# Reshaping a nanobody against a TipAS antibiotic-recognition domain

The target, a TipAS antibiotic-recognition domain-containing protein from the Terrabacteria group: MAAEMNGIYRELAAIRHTDPRAQGAQTAIRKWFDFLNLHFGNYTPEAFKGLGQMYIEDSRFTKNIDQFGEGLATFMAAAMAEFANQTEE

The starting binder, a 118-residue nanobody: QVQLVESGGGLVQAGGSLRLSCVVSGSLDDGDLLGWYRQAPGKQRELVAAINSGGAKIYVDSVKGRFTISKDNAKKTVYLQMNSLKPEDTADYFCNLQNLMNVDEVVWGQGTQVTVSS

A model of the two together, with the target as the first chain:
């Protein structure tokens, strides 16, 4: 579980400078969505978006996530929000 | 090792209120996310509400305006105040602790049953 989680964070960090709404970013963020749903139960698209907002509203969460790459929390928050918007369309 | 103990479940009439408590045994880290999940018979476990170390909160649409998540850091306790309860709120409610940087610190409670009668 920890290795899979860290792997997803590293994959997202490698593309964190790309457009979070693009297909590549959305494919990668779906892995994070699926990981959460597998291990923690169903996140609705709204709850997933809300979780992403927590990553950037709390500097302690931001600091922890950005250990994989500076700006990762911001990238993930944006990618998670777009994922929720696309799923609701 | 962290342990979670839920309490406060029970039988309540529709329109009533319950307050769930989750006592955390052990240390809480700044990266910890505490949440309430529920599982109705024949359904997958789903998030209800979550709160982070900074006090930011998530609610699913079906409970917004009716449920309030809160915490007391001194008591290491997370609460779910459930008002205006409906029969569809009937489920096992589980407390969860997760660390976004260390999945080995993911902990589930044993659950507390909430039954809402019409």

The site was largely helical. The binder's CDR1 and CDR2 loops met target M54, D58, R60 and F61, its framework lay along target F40, N42 and Y43, and CDR3 reached target M5, Y9 and N64. Numbering is sequential along each chain rather than following an antibody scheme.

All structures and binding outcomes here were computed, and none was measured experimentally. Each step made one or two replacements in the reference, meaning the best binder up to that point.

## CDR1 and CDR3 around target F61 and the N-terminal helix

Step 1 made G31A/L100R. Binder G31 had grazed target F61 and N64, while L100 had rested against target Y55 and F61, its backbone hydrogen-bonded to target Y9. Compared with the start, the pair was predicted to bind better and became the reference.

A31 lightly touched target R60, and R100 only brushed target M5 and Y9. Binder D29 gained a backbone hydrogen bond to target R60 and binder D32 settled against target F61, although some packing elsewhere was lost. The benefit may have come from CDR1 settling differently, but this step could not separate the replacements.

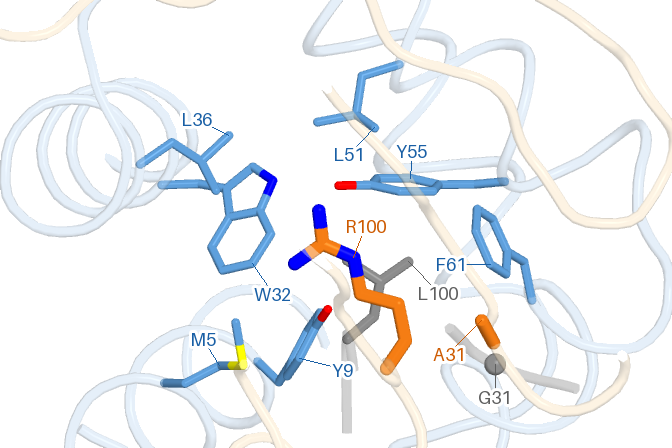
G31A/L100R near target M5, Y9, Y55 and F61, with old side chains gray, new ones orange and target residues blue. These views use one predicted model apiece and draw its polar contacts as dashes; the text counts only contacts that most of the models share.

Step 2 tried L33F/D104G. Binder L33 had lain against target M54 and F61, and D104 had skimmed target A2. As I read the prediction, this was a loss for binding, and the pair was dropped. F33 met target L51 and F61 but no longer M54, while G104 grazed target M1 and A2. The ring may have fitted less well, or glycine may have loosened CDR3.

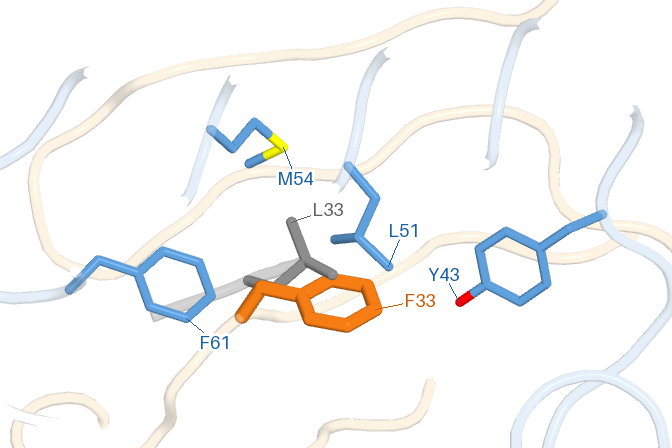
L33F among target Y43, L51, M54 and F61.

Step 3 made A31G, removing the methyl group from a residue in light contact with target R60. The change decreased the binder's predicted affinity, so alanine stayed. G31 had no lasting target contact, and the backbone bond from binder D29 to target R60 disappeared. This isolated a contribution from A31, which probably restrained the loop more than flexible glycine could.

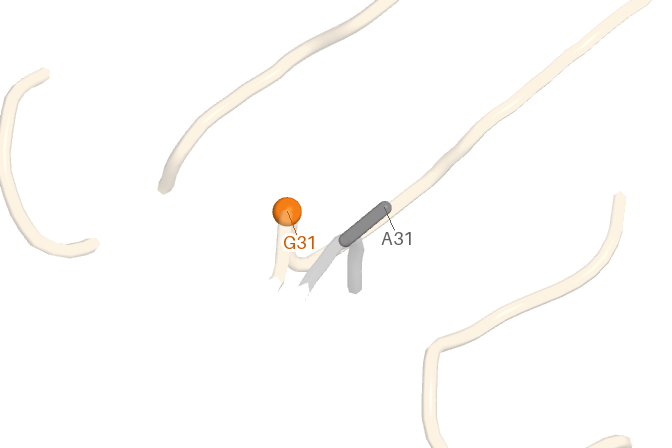
A31G, with no target residue close enough to be drawn.

Step 4 replaced the same alanine beside target R60, through A31Q. The modelled effect was unfavorable, and the reference stood. Q31 formed a hydrogen bond to target N64, but binder D32 came away from target F61. Together with the glycine result, this suggested that the position needed a side chain, but a small one.

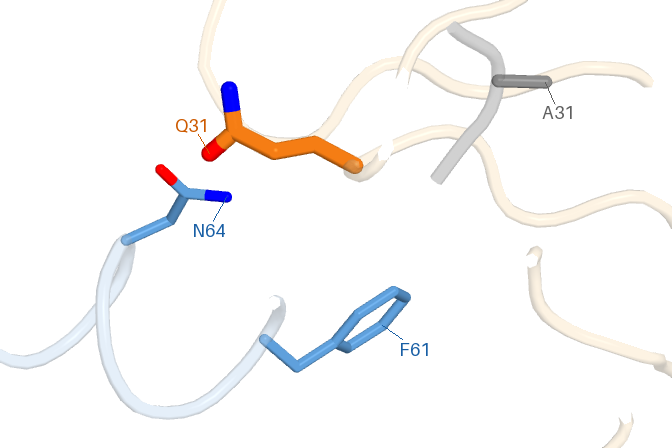
A31Q near target F61 and N64, with the old binder laid onto the new pose.

Step 5 tried V106F, where valine had leaned on target F40. Predicted target engagement was comparable to the reference, which was retained. F106 kept that contact and also reached target M1 and M5. The added contacts did not explain the unchanged outcome.

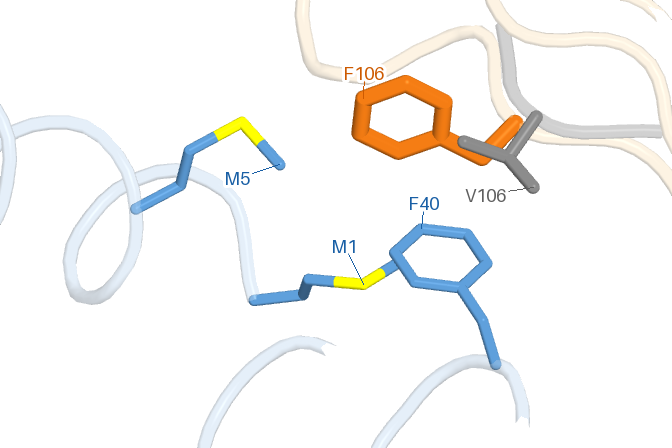
V106F beside target M1, M5 and F40.

Step 6 made D104P at a residue that had only brushed target A2. Set against the reference, it was computed to be about equivalent and was not kept. P104 grazed target M1 and A2, and binder R45 lost a hydrogen bond to the backbone of target H39. This peripheral position apparently tolerated both the loss of charge and a stiffer backbone.

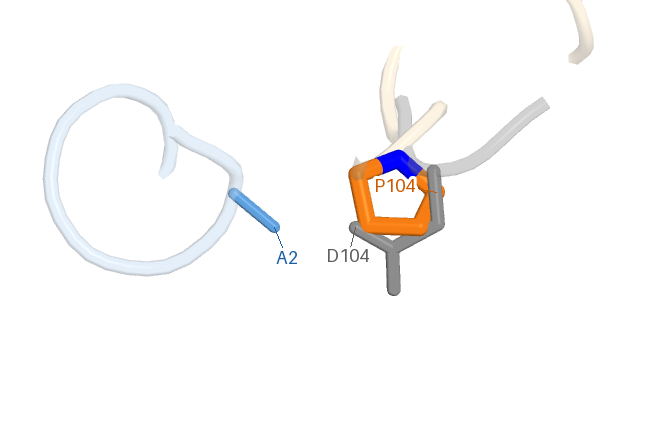
D104P next to target A2.

Step 7 tried R100Q, where arginine had lightly touched target M5 and Y9. I took the prediction as a loss for binding, and R100 remained. Q100 nestled against target L51 and F61 and hydrogen-bonded to target Y55. Binder Y37 and V103 also gained contacts, but binder R45 lost its bonds to the backbone of target H39 and F40. Those losses, or the missing positive charge, may have outweighed the new contacts.

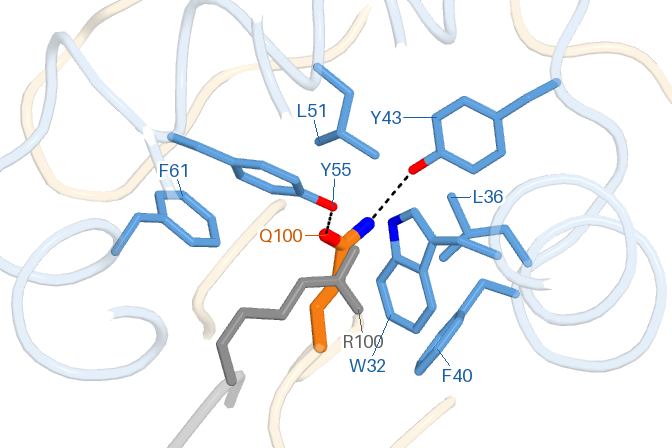
R100Q among target residues including L51, Y55 and F61.

## CDR2 over target M54

Step 8 made A56F, where alanine had sat against target M54. The change lowered the binder's expected affinity and was discarded. F56 still touched target M54 and extended to target E57. A bulky nonpolar ring may have been a poor neighbor for that carboxylate, which is costly to shield from water.

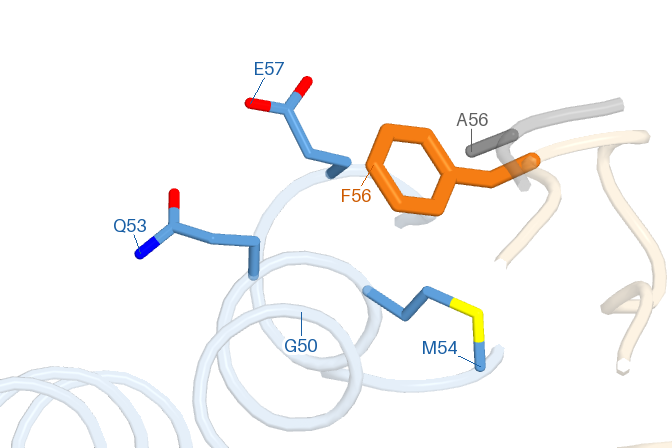
A56F near target G50, Q53, M54 and E57.

Step 9 combined N52S/V106N. Binder N52 had rested on target M54 and F61, and V106 on target F40. For binding to this target, the pair was predicted to be unfavorable, and it was set aside.

S52 kept that packing and added a hydrogen bond to target D58. N106 stayed against target F40 and bonded to the backbone of target H39. However, binder R45 lost its bonds to target H39 and F40, and binder D29 lost its bond to target R60. Asparagine may have competed with R45, though neither replacement was tested alone.

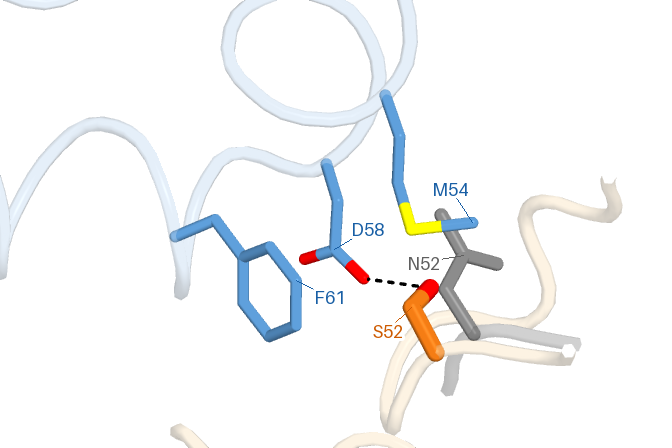
N52S beside target M54, D58 and F61.

Step 10 tried N52R/I58R. Both binder residues had touched target M54, with N52 also on target F61 and I58 on target G50. Modelled engagement fell far below the reference, and the pair was rejected. No reliable bound arrangement emerged, so new contacts could not be read. Two long, charged side chains probably could not fit around the methionine.

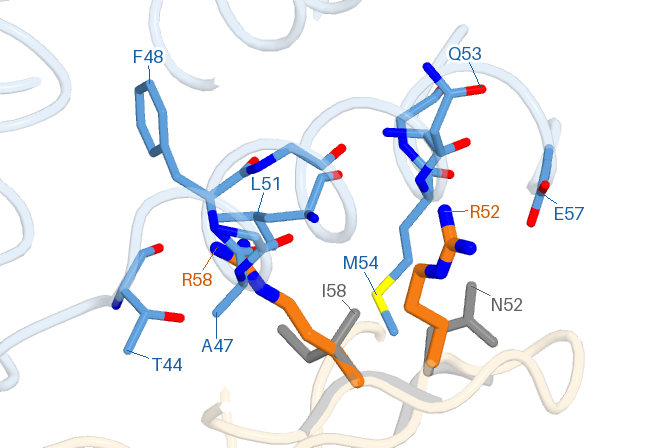
N52R/I58R laid onto the earlier design's pose, near target A47, L51, M54 and Y55.

Step 11 made A50G/I58D. Binder A50 had grazed target M54, while I58 had covered target G50 and M54. Against the reference, predicted binding was far worse, and neither replacement was kept. Again the binder could not be placed reliably. Both this pair and the previous one put a charge at binder position 58, suggesting a need for nonpolar packing there, although the accompanying replacements could also have been responsible.

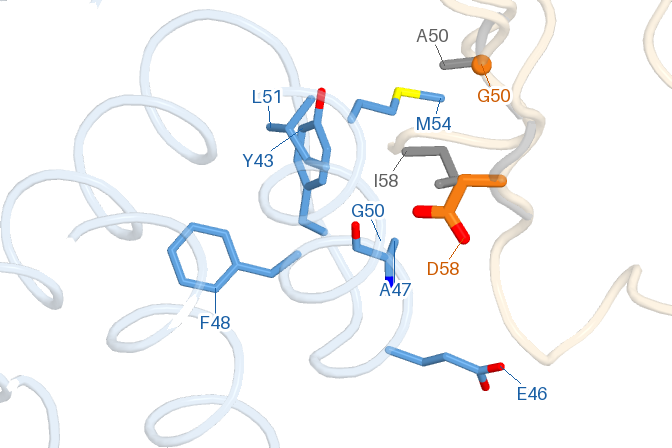
A50G/I58D laid onto the earlier design's pose, near target E46, G50, L51 and M54.

## CDR1 and CDR2 around target D58 and R60

Step 12 paired D30T/N52S. Binder D30 had skimmed target R60, and N52 had lain against target M54 and F61. To my eye, the prediction showed a gain for binding, and this design became the reference.

T30 still only brushed target R60. S52 touched target M54 and hydrogen-bonded to target D58, while binder D61 came against target E46. The short hydroxyl side chain plausibly suited the target's aspartate. Yet the same bond had appeared in step 9, so the outcome also depended on the partner replacement, and serine alone could not be credited.

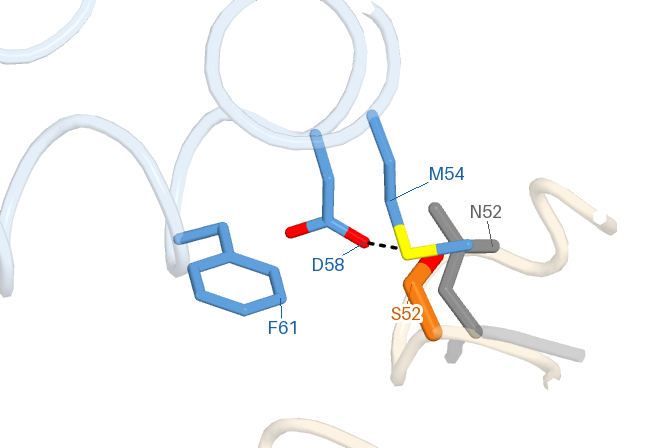
N52S with target M54, D58 and F61.

Step 13 tried D29I/T30W. Binder D29 had bonded through its backbone to target R60, which T30 had lightly touched. The changes reduced the binder's computed affinity and were not carried forward. Neither new residue held a steady target contact, and binder D32 lost a salt bridge to target R60. The large hydrophobic side chains may have drawn CDR1 away from the arginine.

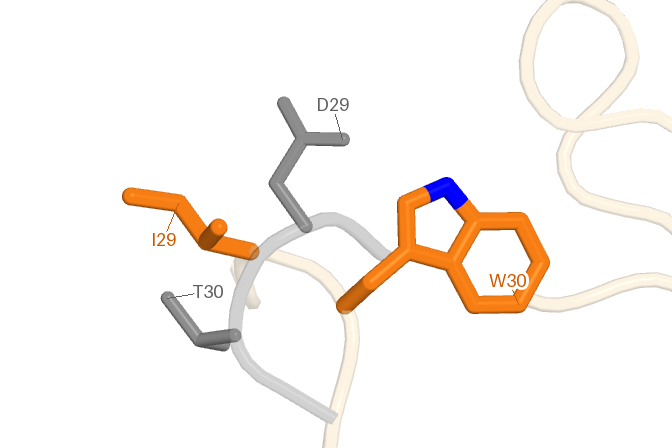
D29I/T30W, with the old binder laid onto the new pose and no target residue close enough to be drawn.

Step 14 made I51Y at a residue in marginal contact with target M54. The predicted effect was unfavorable, so isoleucine stayed. Y51 touched the methionine just as lightly. Binder S53 gained a backbone hydrogen bond to target D58, and binder D61 left target E46. These contacts offered no clear explanation.

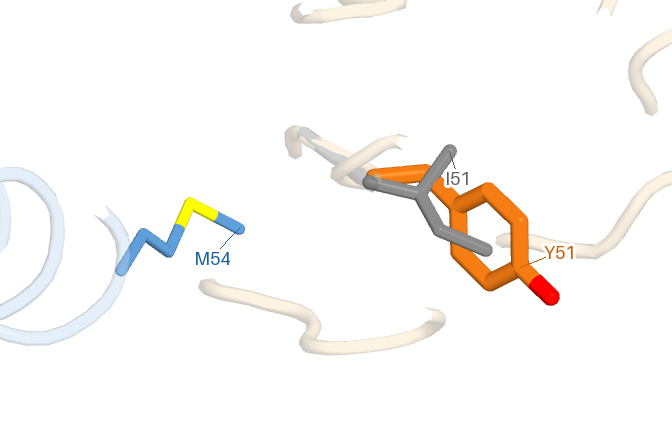
I51Y near target M54.

Step 15 combined T30Q/S52Y. Binder T30 had grazed target R60, while S52 had sat against target M54 and bonded to target D58. Expected engagement was greatly reduced, and the reference stood. There was no dependable pose to inspect. Arginine at binder position 52 had also accompanied a large loss, so crowding there seemed likely, though both observations came from paired replacements.

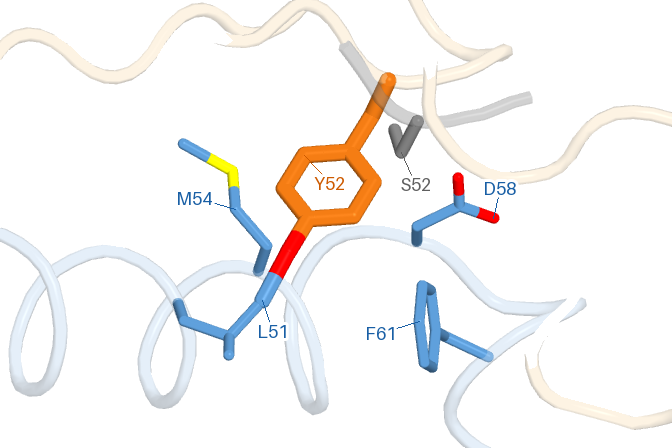
S52Y among target L51, M54, D58 and F61.

Step 16 made S53M, where serine had hydrogen-bonded to target D58. The variant was predicted to bind better than the reference and took its place.

M53 lay against target R60. Binder L33 gained contact with target L51, and binder Q98 bonded to target Y43. Meanwhile, binder D32 lost its salt bridge to target R60, and binder V106 left target F40. Flexible methionine can pack along an arginine side chain, and this, with the adjustments elsewhere, probably outweighed the lost interactions.

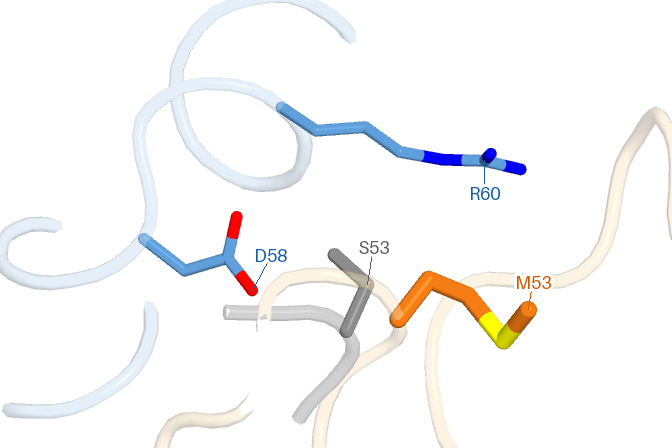
S53M beside target D58 and R60.

## The whole interface

The best design came from step 16 and carried D30T/G31A/N52S/S53M/L100R. It was predicted to bind far better than the start, with a confidently modelled interface.

Its sequence: QVQLVESGGGLVQAGGSLRLSCVVSGSLDTADLLGWYRQAPGKQRELVAAISMGGAKIYVDSVKGRFTISKDNAKKTVYLQMNSLKPEDTADYFCNLQNRMNVDEVVWGQGTQVTVSS

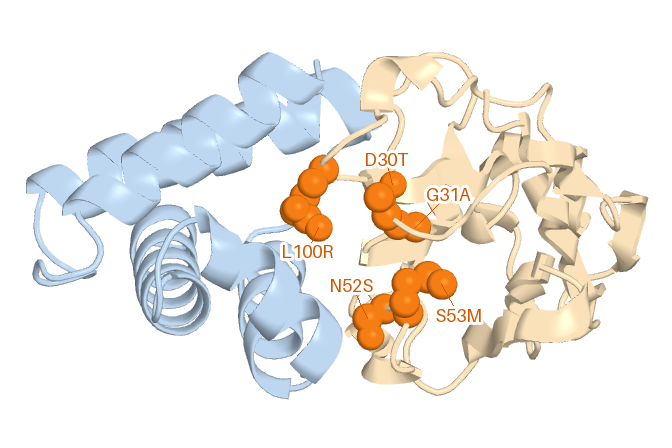
The final complex, with the target pale blue, the binder pale orange and side chains that differ from the start as orange spheres.

The predictions favored moderately sized nonpolar side chains around target L51, M54 and F61, supplied by binder L33 and I58, with a small alanine at position 56. Beside that patch, binder S52 and the backbone of G54 hydrogen-bonded to target D58. Target R60 was held by binder M53 and the backbones of D29 and A31. Single replacements supported alanine at binder position 31, methionine at 53 and arginine over glutamine at 100. In the final model, that arginine touched target Y9 and bonded to target N64.

The framework also carried much of the interface. Binder Y37 and W108, joined by N96 and Q98 from CDR3, surrounded target F40, while binder Q44, R45 and L47 hydrogen-bonded to target N42.

The predictions argued against glycine or glutamine at binder position 31 and against aromatic rings at 51 or 56. Less certainly, because the replacements came in pairs, they disfavored bulk at 52, charge at 58 and large hydrophobic residues at 29 and 30. Overall, they favored a binder with compact side chains around target M54, a small hydrogen-bond donor facing target D58 and a CDR1 backbone kept close to target R60.